Interviewer: The target is phosphoglycerate mutase from Bacillales.

Target sequence: METIMYLIRHGETDWNSSRRIQGHSDVALNERGLRQAELVGARLKQEILHAVYSSDLCRAHVTAEHIAKHFGYGISTHITLRERCYGRLEGLTYEEIRDRFSQEDEETHGIETFDAMQQRAVTALTEIASQHPGQTIVVVSHGGLINSFLHYVTGGLQGTGITKIENTGINLFRFADQRWEVLQVNNTDHLEA

Starting minibinder: MDKRFKKFEKKAEKIAKEKKKIDEKSLKKLFKFIYKALMDFEEIEFFLYGIFDEKEVKEILNL

Modelled complex:
Amino acid sequence: METIMYLIRHGETDWNSSRRIQGHSDVALNERGLRQAELVGARLKQEILHAVYSSDLCRAHVTAEHIAKHFGYGISTHITLRERCYGRLEGLTYEEIRDRFSQEDEETHGIETFDAMQQRAVTALTEIASQHPGQTIVVVSHGGLINSFLHYVTGGLQGTGITKIENTGINLFRFADQRWEVLQVNNTDHLEA
Amino acid sequence: MDKRFKKFEKKAEKIAKEKKKIDEKSLKKLFKFIYKALMDFEEIEFFLYGIFDEKEVKEILNL
Repeated sequence: METIMYLIRHGETDWNSSRRIQGHSDVALNERGLRQAELVGARLKQEILHAVYSSDLCRAHVTAEHIAKHFGYGISTHITLRERCYGRLEGLTYEEIRDRFSQEDEETHGIETFDAMQQRAVTALTEIASQHPGQTIVVVSHGGLINSFLHYVTGGLQGTGITKIENTGINLFRFADQRWEVLQVNNTDHLEA
Repeated sequence: MDKRFKKFEKKAEKIAKEKKKIDEKSLKKLFKFIYKALMDFEEIEFFLYGIFDEKEVKEILNL
């Protein structure tokens, strides 16, 4: 029996709009992000959902709350669904990081590798989906994590470095027979209504 | 992935040279950092906004 998974990027934060790396920093949704969360919740309330998951970072958790409120479910939070850890780069603008790339030994220290992030994304999402045969679930996570997973599922045809995942963009997956299939990428119809 | 990054870099180098945006050595270091860290599309876009204007960024990224 298959699991259907809605994998959704959290709503906008001020660090998204000010172009600062967030990683594991616990930045809250801004006003636009709260509206995006309301809109994705309204879009999903017409579905049959059996569980809601999120990372423990507040931007993801609050986005998940706007979805879960329509279903009466609690939210299971998982640290393994966090964004890529950016270590010393967290809180910096990309201009500030650009100015530091001439100091090559510093720019890679403390940054989670792509492979490590992808591995924990695949492991976490597969473990979650395996608990829901015949069910439909929602997972709210982060752009980098979602794209690394999309890269894995498509063999690199979509995902990291290729695909733009918008805040509250909806990605739809099927899990069956220990295999993942992508059904939809970055649907933002709820933002246009 | 590597092919698309090389395309972005090549377009960025052309524009930077034509409009004197940033020296070639600094731009190459930026793209080396992007490749090494396997930065996502949004991060690449934001790095470029630190150097290029909106029209140029869209041209570099084929948007």

Designer: All structures and outcomes here are model predictions, not experimental results.

Interviewer: The first variant mutates the binder's Leu38 to Tyr, Asp40 to Glu and Gly50 to Glu. On the target, Leu38 touches Phe114 and Arg84, Asp40 hydrogen-bonds to Asn147 and Gly161, and Gly50's backbone bonds to Arg98. What happens?

Designer: The combination is predicted to be damaging, with no reliable pose. Each side chain grows, so crowding is plausible, but no single mutation can be blamed.

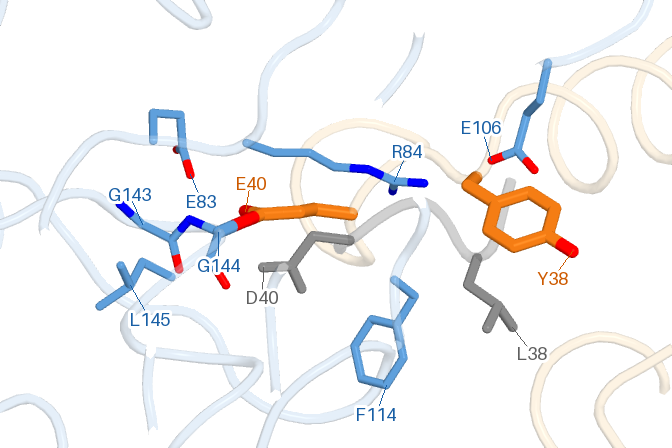
Asp40 to Glu and Leu38 to Tyr near target Arg84, Phe114 and Gly144, with old side chains gray, new ones orange and target residues blue. These views use one predicted model apiece and draw its polar contacts as dashes; only those that persist from model to model count as bonds in the text.

Interviewer: What about Phe46 to Gln, in helix 3? The ring lies against target Arg19 and Tyr94.

Designer: It is predicted to be tolerated, without gain, so the starting design stays. Gln keeps both neighbors and hydrogen-bonds to Arg19, perhaps making up for the lost ring.

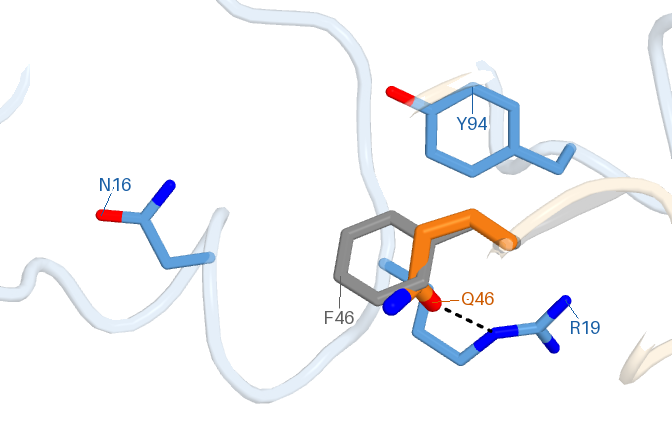
Phe46 to Gln, with target Asn16, Arg19 and Tyr94.

Interviewer: And Tyr49 to Pro? This loop residue only grazes target Arg19.

Designer: The calculation disfavors it and cannot place the binder with confidence. Proline restricts the backbone and may distort the loop.

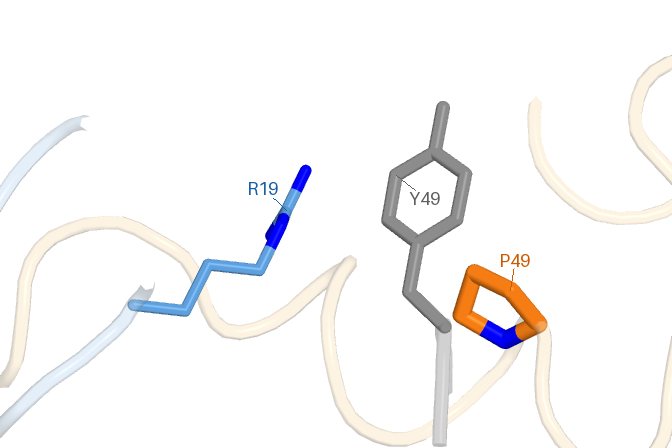
Tyr49 to Pro, with target Arg19.

Interviewer: Loop residue Met39 rests against target Tyr86. How does Met39 to Phe fare?

Designer: It is predicted to be advantageous and gives the new working design. Phe also meets Tyr86, and its broad ring may suit that aromatic surface, though the contacts show no obvious gain.

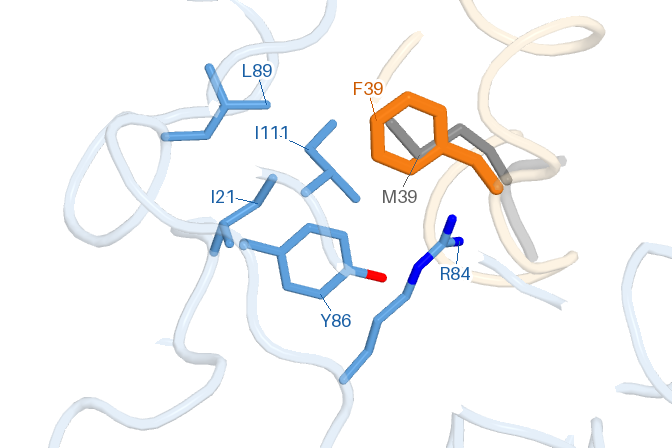
Met39 to Phe, with target Ile21, Arg84 and Tyr86.

Interviewer: Next is Phe41 to Leu, in helix 3, where the ring lies along target Gly161 through Lys164.

Designer: The calculation favors it, so Leu41 is kept. It still touches Gly161, Ile162 and Lys164, while binder Leu30 and Phe33 gain contact with target Phe101 and Ile111, respectively. A smaller hydrophobic group may let the binder settle better.

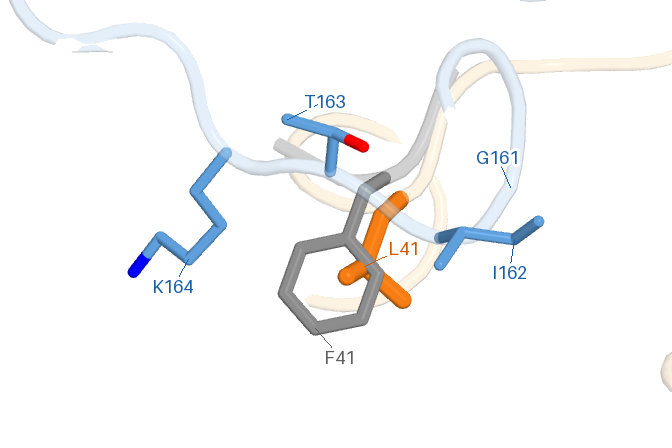
Phe41 to Leu, with target Gly161 through Lys164.

Interviewer: Consider Met1 to Thr, Arg4 to Ser and Lys32 to Asn. Met1 touches target Phe114, His151 and Thr160, Arg4 touches Ile162, and Lys32 has no lasting partner.

Designer: Together they are disfavored. Thr1 loses those contacts, Ser4 only brushes Gly161 and Ile162, and Asn32 remains unengaged. Reduced packing at the N-terminus could contribute.

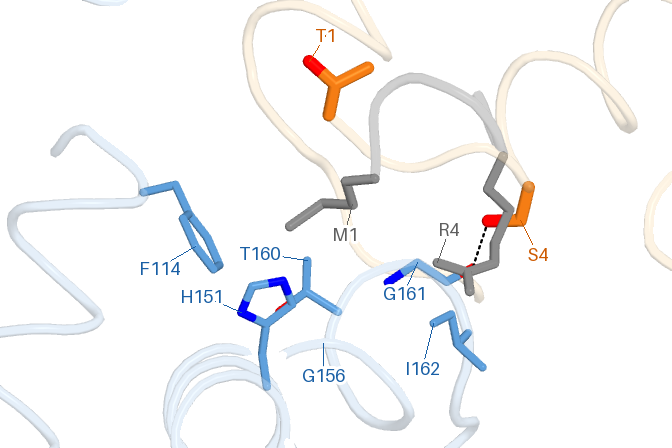
Met1 to Thr and Arg4 to Ser, with target Phe114, His151, Thr160 and Ile162.

Interviewer: What of Arg4 to Ile, Leu38 to Ala and Asp40 to Leu? Arg4 meets target Ile162, Leu38 meets Arg84 and Phe114, and Asp40 bonds to Asn147 and Gly161.

Designer: That is predicted to be severely damaging, and the pose is uncertain. Leucine cannot replace Asp40's side-chain hydrogen bonding, one possible cause among these changes.

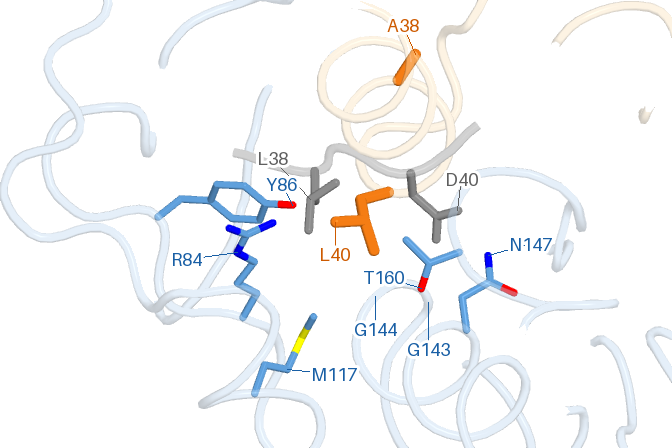
Asp40 to Leu and Leu38 to Ala, with target Arg84, Gly144 and Asn147.

Interviewer: Now Asp40 to Pro, Glu43 to Gln and Phe46 to Tyr. Asp40 has those same bonds, Glu43 bonds to target Tyr86 and touches Tyr94, and Phe46 meets Arg19 and Tyr94.

Designer: The calculation strongly disfavors the set, and no trustworthy pose emerges. I suspect proline, which removes the carboxylate and constrains the loop, but it isn't tested alone.

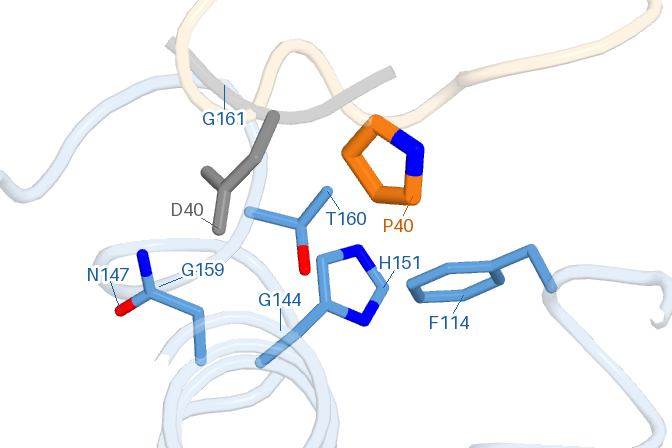
Asp40 to Pro, laid onto the earlier design's pose, with target Gly144, Asn147 and Gly161.

Interviewer: Suppose we combine Leu38 to Asn with Leu41 to Phe. Leu38 contacts target Arg84 and Phe114, and Leu41 contacts Gly161, Ile162 and Lys164.

Designer: The pair is predicted to be damaging. Asn38 keeps its partners, but Phe41 misses Lys164, and the contacts gained by binder Leu30 and Phe33 disappear. That fits the earlier preference for Leu41, though Asn38 may contribute.

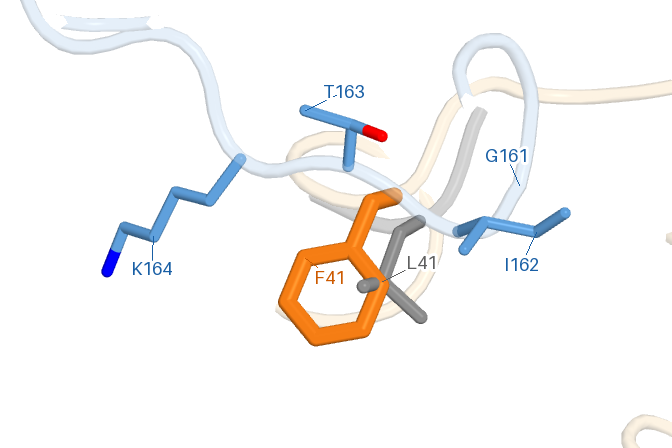
Leu41 to Phe, with target Gly161 through Lys164.

Interviewer: How about Phe39 to Tyr with Tyr49 to Arg? They currently touch target Tyr86 and Arg19, respectively.

Designer: The variant is heavily disfavored and has no dependable pose. The added hydroxyl might not fit, or Arg49 might repel Arg19.

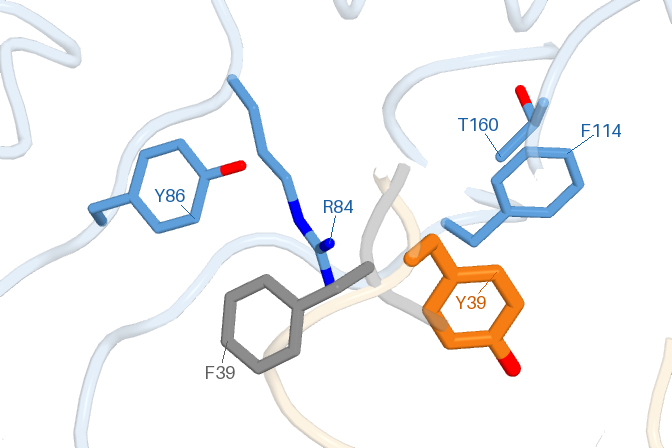
Phe39 to Tyr, with target Arg84, Tyr86 and Phe114.

Interviewer: Then Leu38 to Lys and Phe46 to Asn? Leu38 touches target Phe114 and bonds through its backbone to Arg84, while Phe46 meets Arg19 and Tyr94.

Designer: This pair is predicted to be advantageous, and both enter the working design. Their partners are unchanged, so the contacts don't explain the gain. Lysine's long carbon chain can plausibly stand in for leucine against Phe114.

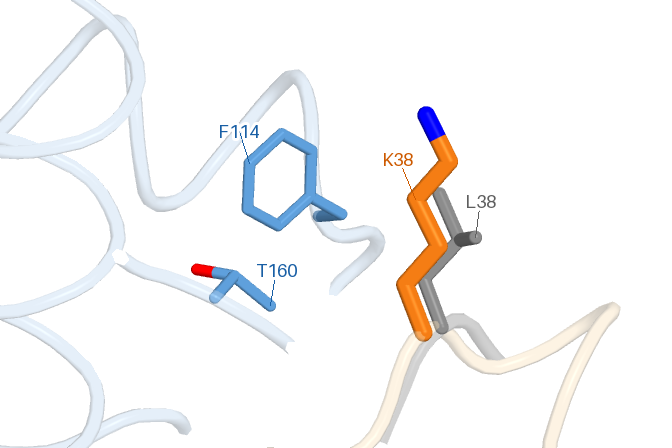
Leu38 to Lys, with target Phe114 and Thr160.

Interviewer: What does Phe39 to Leu do, where the ring meets target Tyr86?

Designer: The calculation disfavors it. Leu only skims Tyr86 and nearby target residues, suggesting that this shorter, branched side chain lacks the reach.

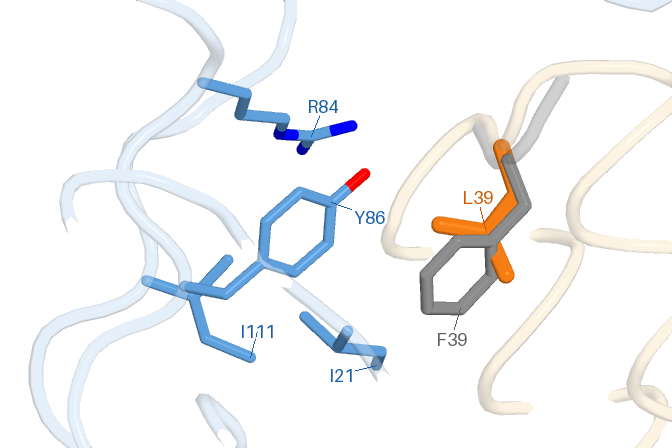
Phe39 to Leu, with target Ile21, Arg84 and Tyr86.

Interviewer: And Phe39 to Met, at that same Tyr86 contact?

Designer: It is predicted to be tolerated, with no real change, so Phe stays. Met reaches Tyr86, suggesting that reach matters more than aromaticity. Phe's earlier edge evidently depends on the surrounding design.

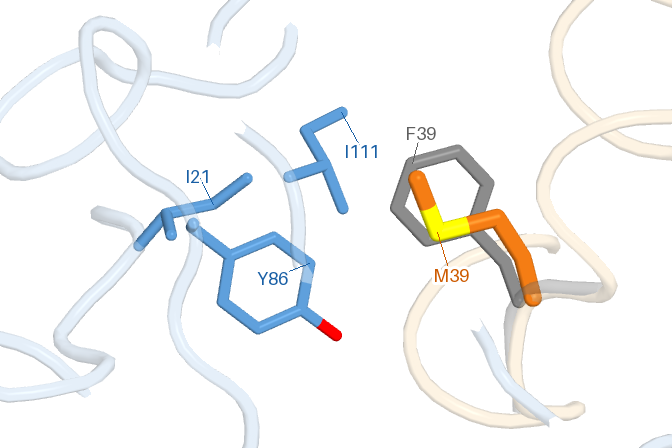
Phe39 to Met, with target Ile21, Tyr86 and Ile111.

Interviewer: Take Phe8 to Tyr in helix 1, Ser26 to Arg in helix 2, and Glu43 to Gln. The first two lack steady partners, while Glu43 bonds to target Tyr86 and touches Tyr94.

Designer: The calculation favors them, and all are carried forward. On the target, Tyr8 hydrogen-bonds to Gly161's backbone, Arg26 forms a salt bridge with Asp99 and a backbone bond with Gln103, and Gln43 bonds to both tyrosines. These additions may outweigh binder Asp40's lost bond to Asn147, but the credit can't be divided.

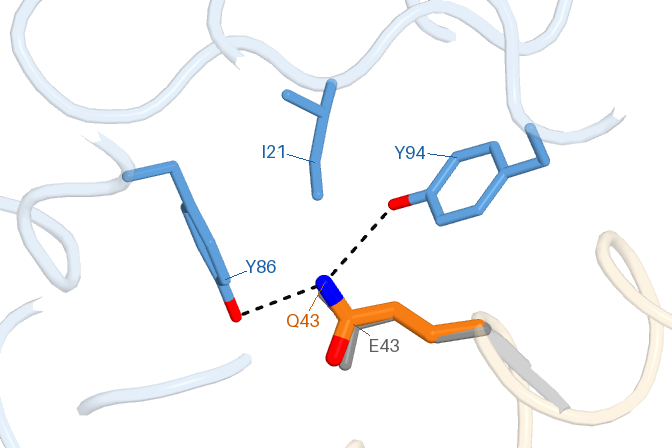
Glu43 to Gln, with target Ile21, Tyr86 and Tyr94.

Interviewer: What about Glu42 to Lys, Glu45 to Trp and Phe47 to Leu? The glutamates form salt bridges with target Arg9 and Lys164, respectively, and Phe47 nestles against Tyr94, Ile97 and Arg98.

Designer: They are predicted to be damaging. Lys42 pairs with target Glu166 but puts positive charge beside Arg9, Trp45 finds no steady partner, and Leu47 keeps its neighbors. Losing the original charge pairs is a likely cost.

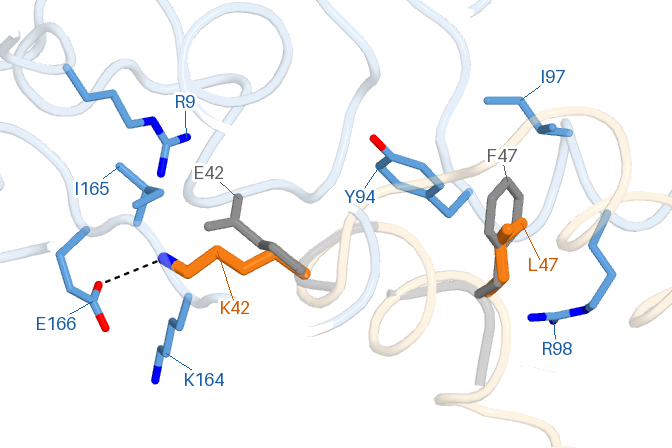
Phe47 to Leu and Glu42 to Lys, with target Arg9, Tyr94, Arg98 and Glu166.

Interviewer: Next come Lys38 to Ser, Asn46 to Lys and Phe47 to Trp. On the target, Lys38 meets Arg84 and Phe114, Asn46 meets Arg19 and Tyr94, and Phe47 meets Tyr94, Ile97 and Arg98.

Designer: These are strongly disfavored. Each position keeps its partners, yet binder Arg26 loses its bonds to target Asp99 and Gln103. Bulky Trp47 may shift helix 2, or Lys46 may repel Arg19.

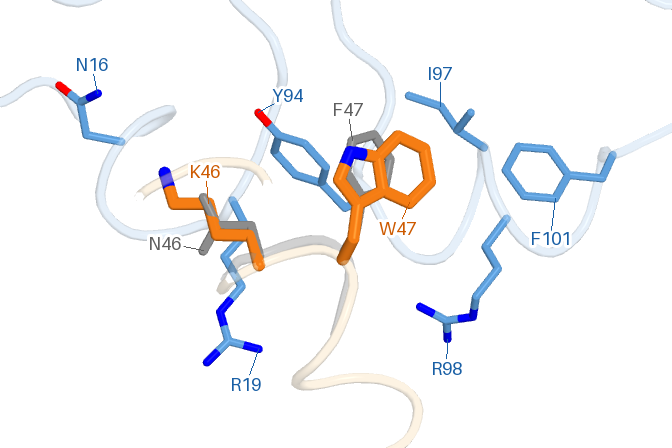
Phe47 to Trp and Asn46 to Lys, with target Arg19, Tyr94, Ile97 and Arg98.

Interviewer: And Arg4 to Asn, where helix 1 touches target Ile162?

Designer: It is predicted to be tolerated but no better, so Arg4 stays. Asn makes only glancing contact, while binder Phe5 now meets target Gly161. Arginine seems dispensable here.

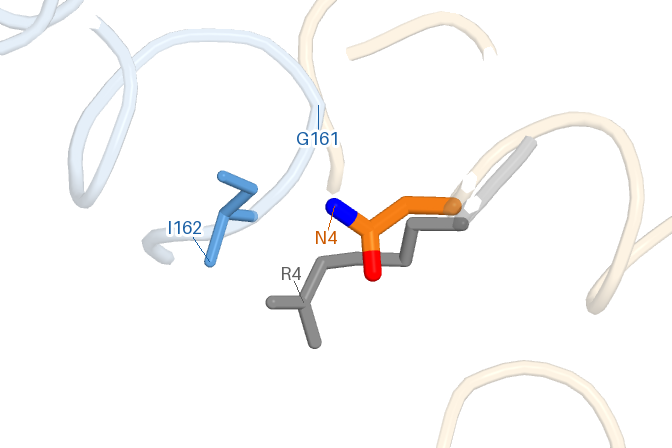
Arg4 to Asn, with target Gly161 and Ile162.

Interviewer: What about Tyr8 to Met, Asp40 to Gln and Phe47 to Ser? Tyr8 bonds to target Gly161, Asp40 bonds to Gly144 and touches Asn147, and Phe47 meets Tyr94, Ile97 and Arg98.

Designer: The prediction is that they are very damaging, with no credible pose. Removing a hydroxyl, a carboxylate and a large hydrophobic ring probably disturbs several anchors at once.

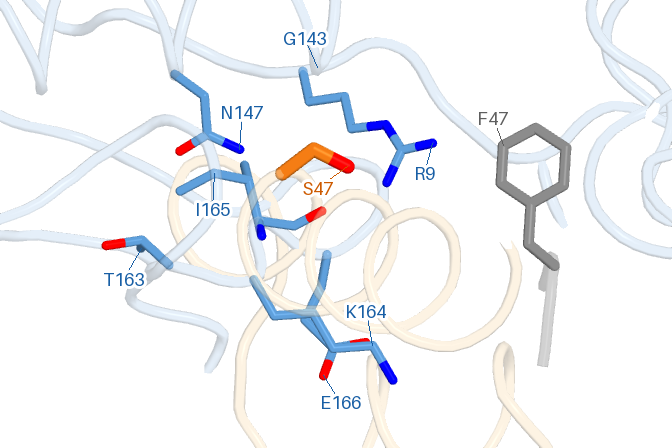
Phe47 to Ser, laid onto the earlier design's pose, with target Arg9, Asn147 and Lys164.

Interviewer: Which design comes out best?

Designer: The working design with Tyr8, Arg26, Lys38, Phe39, Leu41, Gln43 and Asn46. The calculation greatly favors it over the start and models its interface confidently.

Final sequence: MDKRFKKYEKKAEKIAKEKKKIDEKRLKKLFKFIYKAKFDLEQIENFLYGIFDEKEVKEILNL

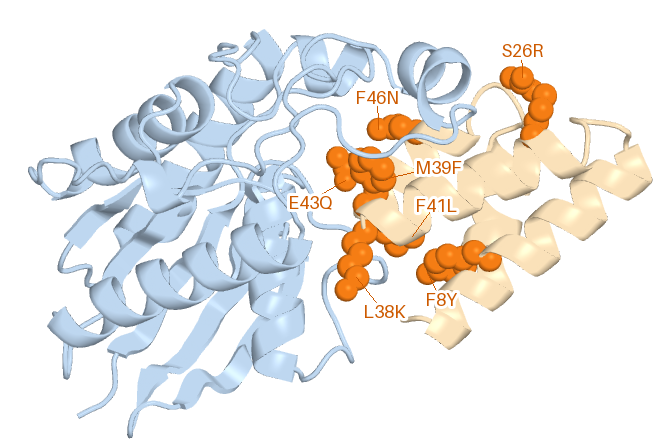
The final complex, with the target pale blue, the binder pale orange and side chains that differ from the start as orange spheres.

Interviewer: So what does this target want from a binder?

Designer: The predictions favor an interface centered on binder positions 38 to 47. Position 39 suits Phe or Met, reaching target Tyr86, and 41 prefers Leu to Phe along Gly161 through Lys164. Those preferences rest on single mutations.

Evidence from combined changes is less certain. It supports Asp40 near target Gly144 and Asn147, acidic residues at 42 and 45 facing Arg9 and Lys164, and Phe47 against Tyr94, Ile97 and Arg98. Gln43 bonds to the target's tyrosines, and Tyr8 and Arg26 extend the polar contacts. Position 38 accepts Lys, and 46 accepts a neutral amide.

The predictions argue against Leu at 39 and Pro at 49. More tentatively, avoid positive charge facing target Arg9 or Arg19, and avoid replacing Asp40, since every variant that does so loses a reliable pose.